The target is the bifunctional sulfur carrier protein/thiazole synthase protein from the Terrabacteria group, or possibly a single domain of it. The site on it comprises strand residues, an acidic loop and the glycine-rich C-terminal tail.

Target sequence: MKVTIAGNVKDIKEGTTLAQLVVDEKVENPEYVTVTVNDDFVENHDLANVTLKENDVVEFLYFMGGGSF

The binder is a nanobody of 124 residues, starting from this sequence: QVQLVESGGGLVQAGGSLRLSCAASGFTFSSYRMAWFRRAPGKEREFVAAITRRSPSAYYTDSVKGRFTISRDHAKNTVSLQMNSLRPEDTAVYYCARDKGGPYLSSEEDYDYWGQGTRVTVSA

Residues are numbered sequentially along each chain, without an antibody numbering scheme. All structures and binding outcomes here are computed, not measured. Each round mutates the best design so far, called the parent sequence, and is judged against it.

Q: Could you say whether R53Y, in the binder's CDR2, is a favourable change for binding?

A: No, it is predicted to be unfavourable. Binder R53 forms salt bridges with target D39 and E59, and its backbone hydrogen bonds to D39. The tyrosine variant cannot be placed reliably on the target. Losing the charge pairing may be costly in this starting design, though that is only an inference.

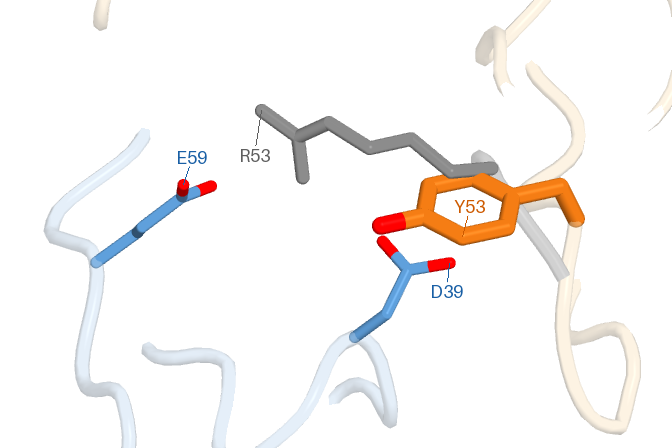
R53Y beside target D39 and E59, with the old side chain in gray, the new one in orange and target residues in blue. In every panel, a dashed line is a polar contact in that particular model; the description keeps to bonds found in a majority of the models.

Q: Is a variant with Y104R and S107A, both in CDR3, expected to keep, gain or lose binding?

A: It is expected to lose binding. Binder Y104 rests against target Y62, while binder S107 has no lasting contact. The variant yields no dependable bound structure. Loss of the aromatic pairing is a plausible cause, but the two mutations are not tested separately.

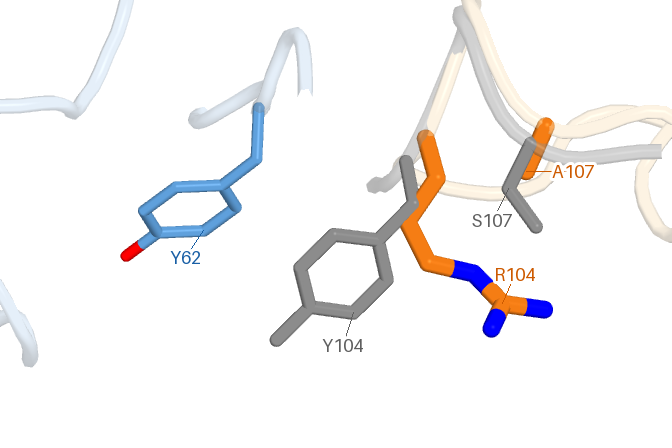
Y104R and S107A, shown with target Y62.

Q: How would you characterise the impact of P103G, in CDR3, on the bound state?

A: The modelled bound state is destabilised. Binder P103 shares a backbone hydrogen bond with target Y62, and with glycine the binder's placement becomes uncertain. Glycine could make the same bond, so proline's contribution may be the stiffness that holds the loop in position.

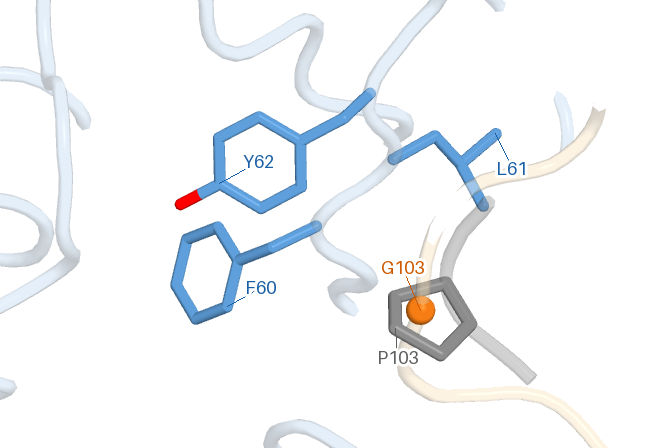
P103G near target F60, L61 and Y62.

Q: Is R53S, back in CDR2, a favourable change?

A: No, the prediction is unfavourable. Serine is short and uncharged, so it cannot reproduce the arginine's salt bridges to target D39 and E59. That may matter in this parent sequence, but there is no trustworthy model of the variant complex to confirm it.

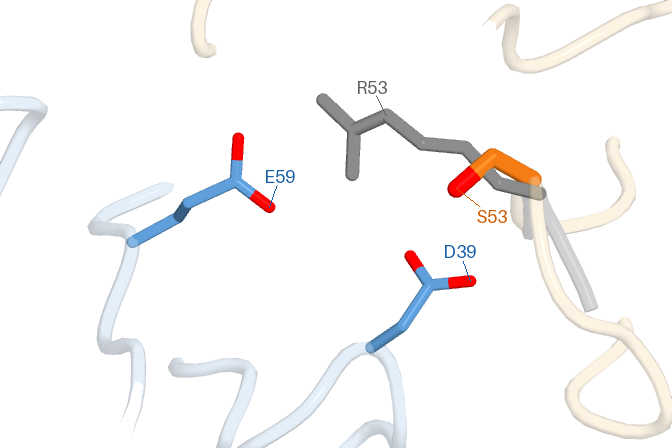
R53S laid onto the parent's pose, with target D39 and E59.

Q: Would you expect Y59W, in CDR2, to keep, gain or lose binding?

A: A large gain is predicted, and the variant becomes the parent sequence. Binder Y59 lies against target F41, F63, G67, S68 and F69, and hydrogen bonds to the backbone of G67. Tryptophan keeps that packing, also reaches target T34, and bonds to the backbone of target G66 instead. Nearby, binder S57 switches its hydrogen bond from the target's F41 backbone to D40. The larger ring system probably fills the space between strand and tail better while still offering a hydrogen bond donor.

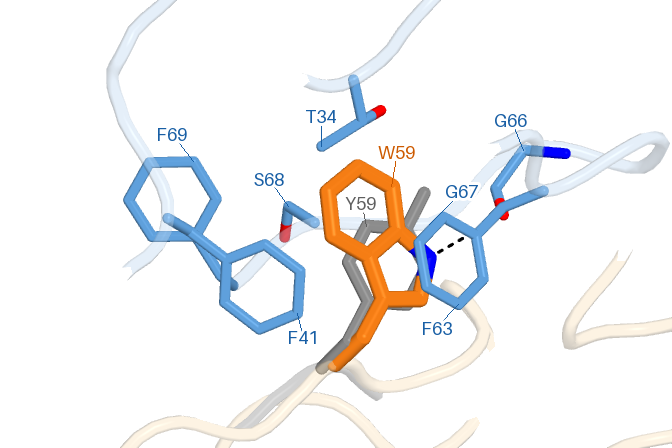
Y59W among target T34, F41, F63 and G66 to F69.

Q: What does D110E, in CDR3, do to the bound state?

A: The computed bound state is stabilised, and the mutation is carried forward. The side chain grows longer and keeps its charge, but neither version touches the target consistently. The only contact change is that binder R33 stops packing against target L61, which does not explain the gain.

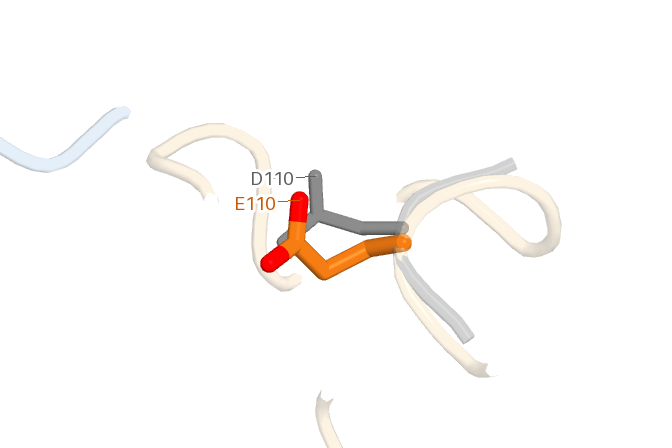
D110E, with no target residue close enough to be drawn.

Q: Could you say whether W59P, in CDR2, favours binding?

A: No, it is predicted to be strongly unfavourable. No convincing bound arrangement emerges. Proline lacks both the broad surface that tryptophan presents to target T34, F41, F63 and the tail, and the donor for the target's G66 backbone. It may also distort the binder's own backbone.

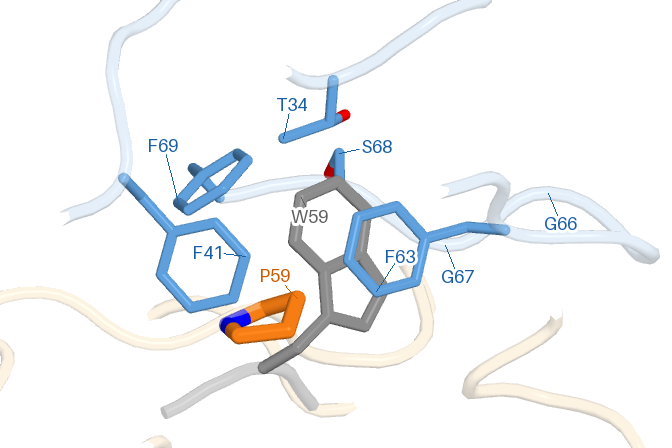
W59P with target T34, F41, F63 and G66 to F69.

Q: Is the W59Y variant expected to keep, gain or lose binding?

A: It is expected to lose a great deal. Restoring tyrosine gives up target T34, moves the hydrogen bond from target G66 back to G67, and removes the bond between binder S57 and target D40. Tryptophan's predicted advantage therefore holds with binder E110 present.

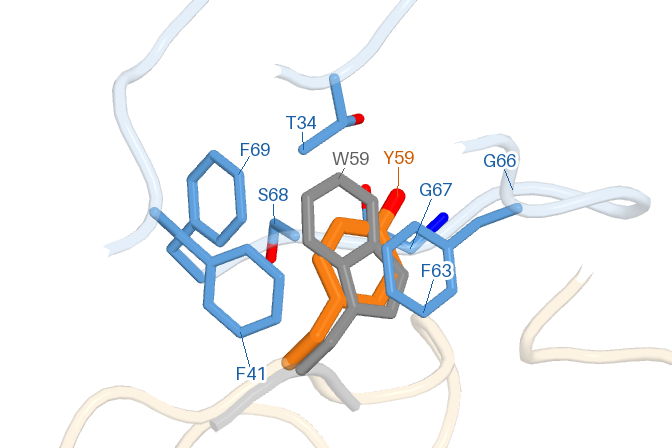
W59Y with target T34, F41, F63 and G66 to F69.

Q: How would you describe the effect of L105Y, in CDR3, on the bound state?

A: The modelled bound state is greatly destabilised. Binder L105 sits against target L61 and F63 and shares a backbone hydrogen bond with Y62. Tyrosine keeps these contacts and adds packing against Y62, but the interface shifts elsewhere. Binder R33 and W59 gain contact with target L61, while binder T52 leaves target F41 and trades its bond to the D39 backbone for one to the side chain. Binder S57 also loses its bond to target D40. The bulkier ring may disturb the seating of CDR2, so added contacts need not mean a better fit.

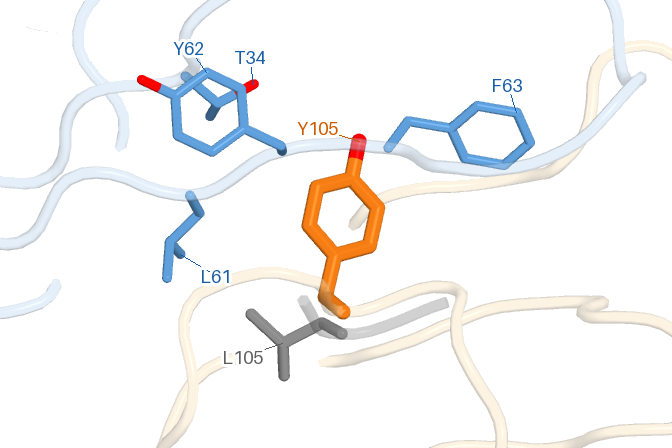
L105Y beside target T34, L61, Y62 and F63.

Q: Are S55G in CDR2 and Y104F in CDR3 favourable when made together?

A: The pair is predicted to be about neutral, and the parent sequence stays. Neither serine nor glycine at binder position 55 makes a steady contact, and binder F104 meets target Y62 as the tyrosine does. Binder T52 loses its bond to the target's D39 backbone. The hydroxyl of binder Y104 seems dispensable, although the two mutations could be offsetting each other.

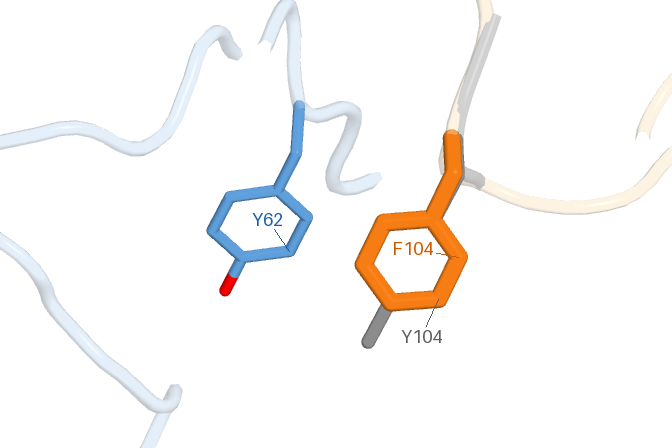
Y104F next to target Y62.

Q: Should G102Y, in CDR3, keep, gain or lose binding?

A: A large loss is predicted. Binder G102 only grazes target L61, and tyrosine finds no lasting contact, so the contacts offer little explanation. The loop may need glycine's small size or backbone freedom here.

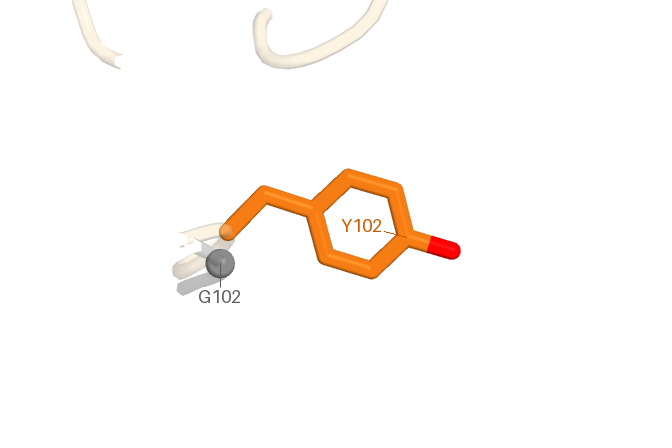
G102Y, with no target residue near enough to be shown.

Q: What is the combined impact of W59S in CDR2 and S106F in CDR3 on the bound state?

A: The computed bound state is greatly destabilised, with no reliable placement of the binder. Serine removes the large ring that spans target T34, F41 and the tail. Phenylalanine replaces a small residue that touches target F63 and hydrogen bonds to the M64 backbone. Earlier rounds make the loss of tryptophan a likely contributor, but the share due to S106F is unknown.

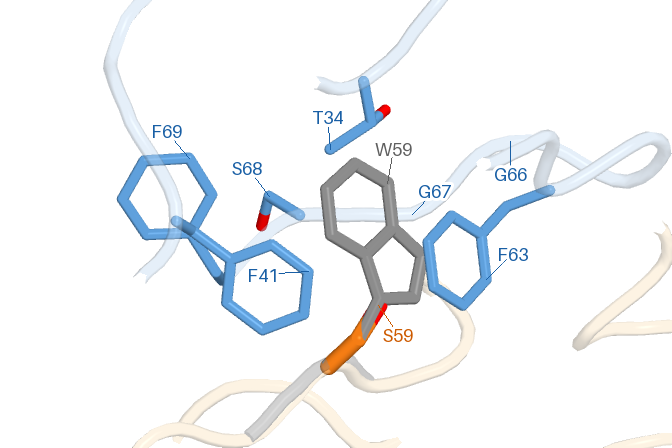
W59S laid onto the parent's pose, with target T34, F41, F63 and G66 to F69.

Q: Could you say whether R53Y together with S55G, both in CDR2, is a favourable change?

A: Yes, it is predicted to be favourable, and both mutations enter the parent sequence. Binder Y53 gives up the salt bridges to target D39 and E59 but keeps its packing and backbone hydrogen bond with D39, which binder G55 just brushes. Binder T52 gains a bond to the D39 side chain, and binder S57 switches from target D40 back to the F41 backbone.

The salt bridges at this position are thus not essential. R53Y alone fares worse in the starting design, but here it has G55 beside it, along with W59 and E110 in the binder. Glycine may help the loop settle around target D39, though no variant separates that effect from the changed background.

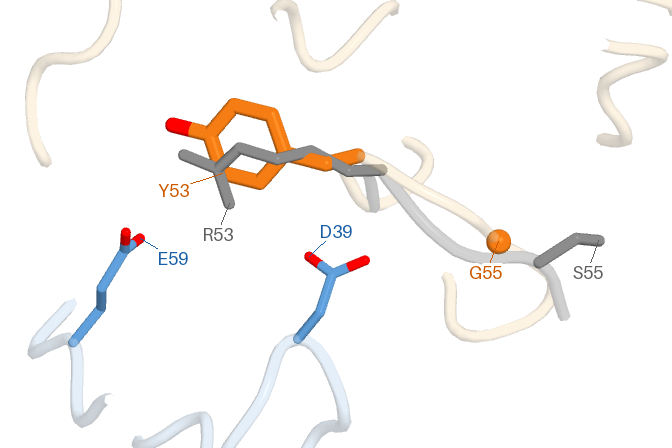
R53Y and S55G with target D39 and E59.

Q: Is S57N, in CDR2, expected to keep, gain or lose binding?

A: It is expected to lose binding by a wide margin. Binder S57 hydrogen bonds to the backbone of target F41, whereas asparagine only leans against that residue. Binder Y53 gains a hydrogen bond to target E59, and binder R54 a salt bridge to target D40. However, binder T52 and W59 lose their bonds to the target backbone at D39 and G66, and binder L105 leaves target L61. The longer side chain may push the interface out of alignment.

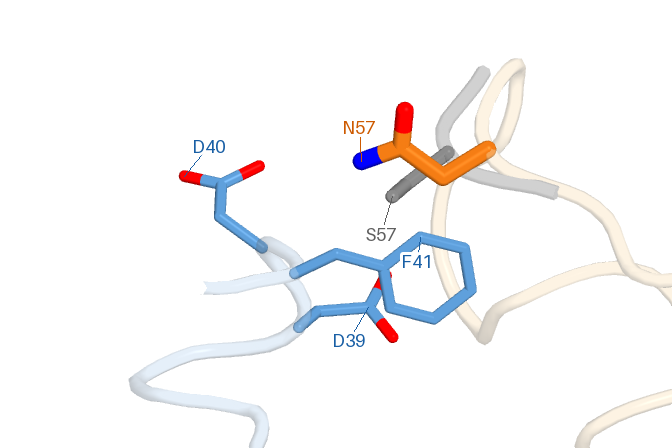
S57N beside target D39, D40 and F41.

Q: How would you characterise the impact of T52I, in CDR2, on the bound state?

A: The modelled bound state is strongly destabilised. Isoleucine still packs against target D39 and F41, but it lacks the hydroxyl with which threonine bonds to the D39 backbone and side chain. The backbones of binder Y53 and R54 also let go of D39, and binder S57 shifts from target F41 to D40 and the D39 backbone. Threonine appears to organise the hydrogen bonding of this whole loop.

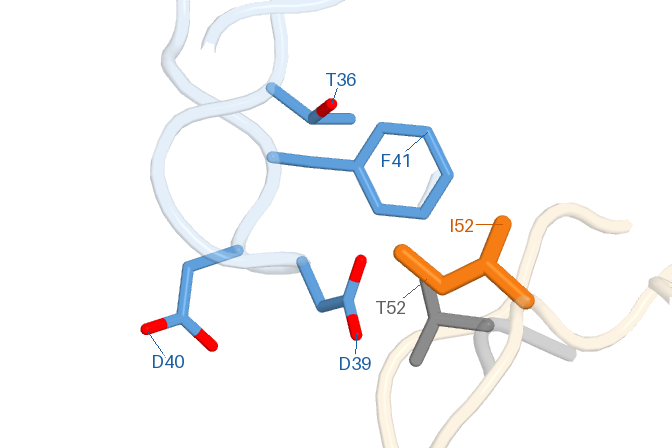
T52I with target T36, D39, D40 and F41.

Q: Is R54N, in CDR2, a favourable change for binding?

A: It is predicted to be roughly neutral and is not carried forward. Asparagine keeps the backbone hydrogen bond to target D39 and adds one through its side chain. The similar outcome suggests that this position works mainly through its backbone.

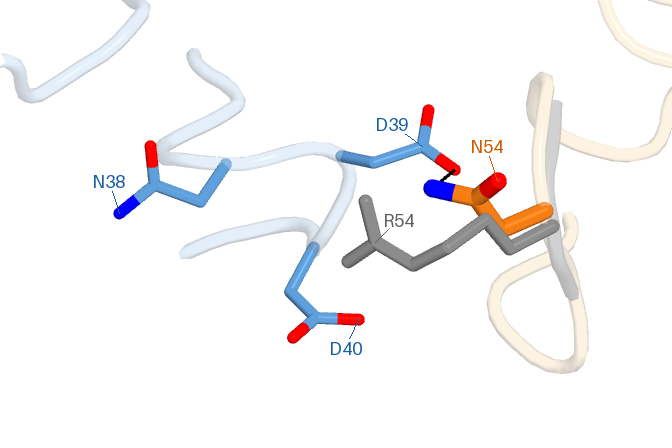
R54N near target N38, D39 and D40.

The best design overall carries R53Y, S55G, Y59W and D110E. It is predicted to bind far better than the starting design, and its interface is modelled with confidence.

Final sequence: QVQLVESGGGLVQAGGSLRLSCAASGFTFSSYRMAWFRRAPGKEREFVAAITYRGPSAWYTDSVKGRFTISRDHAKNTVSLQMNSLRPEDTAVYYCARDKGGPYLSSEEEYDYWGQGTRVTVSA

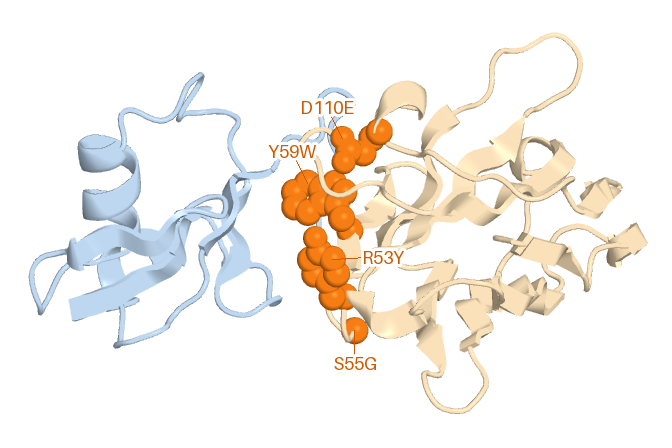
The whole final complex, with the target in pale blue, the binder in pale orange and the side chains that differ from the start as orange spheres.

The predictions favour a binder that holds the target's acidic loop and tail together. Tryptophan at binder position 59 is the clearest preference, spanning target T34, F41, F63 and the end of the tail. Small hydroxyl side chains at binder T52 and S57 suit the target's D39 to F41 loop, supported by the backbone at binder positions 53 and 54. Tyrosine at 53 is favoured alongside G55 in the improved background, and binder E110 helps for reasons the contacts do not reveal.

In CDR3, the predictions favour binder G102 and P103, an aromatic ring at 104 and leucine at 105, lying along target L61 to F63. Binder S106 bonds to the target's M64 backbone, binder R33 pairs with target E59, and binder framework residues F47, Y60, D62 and K65 meet the tail, though none of these is mutated on its own. The changes to avoid in the binder are shrinking position 59, putting isoleucine at 52, loosening 103 with glycine, and adding bulk at 57, 102 or 105, even where that creates new contacts.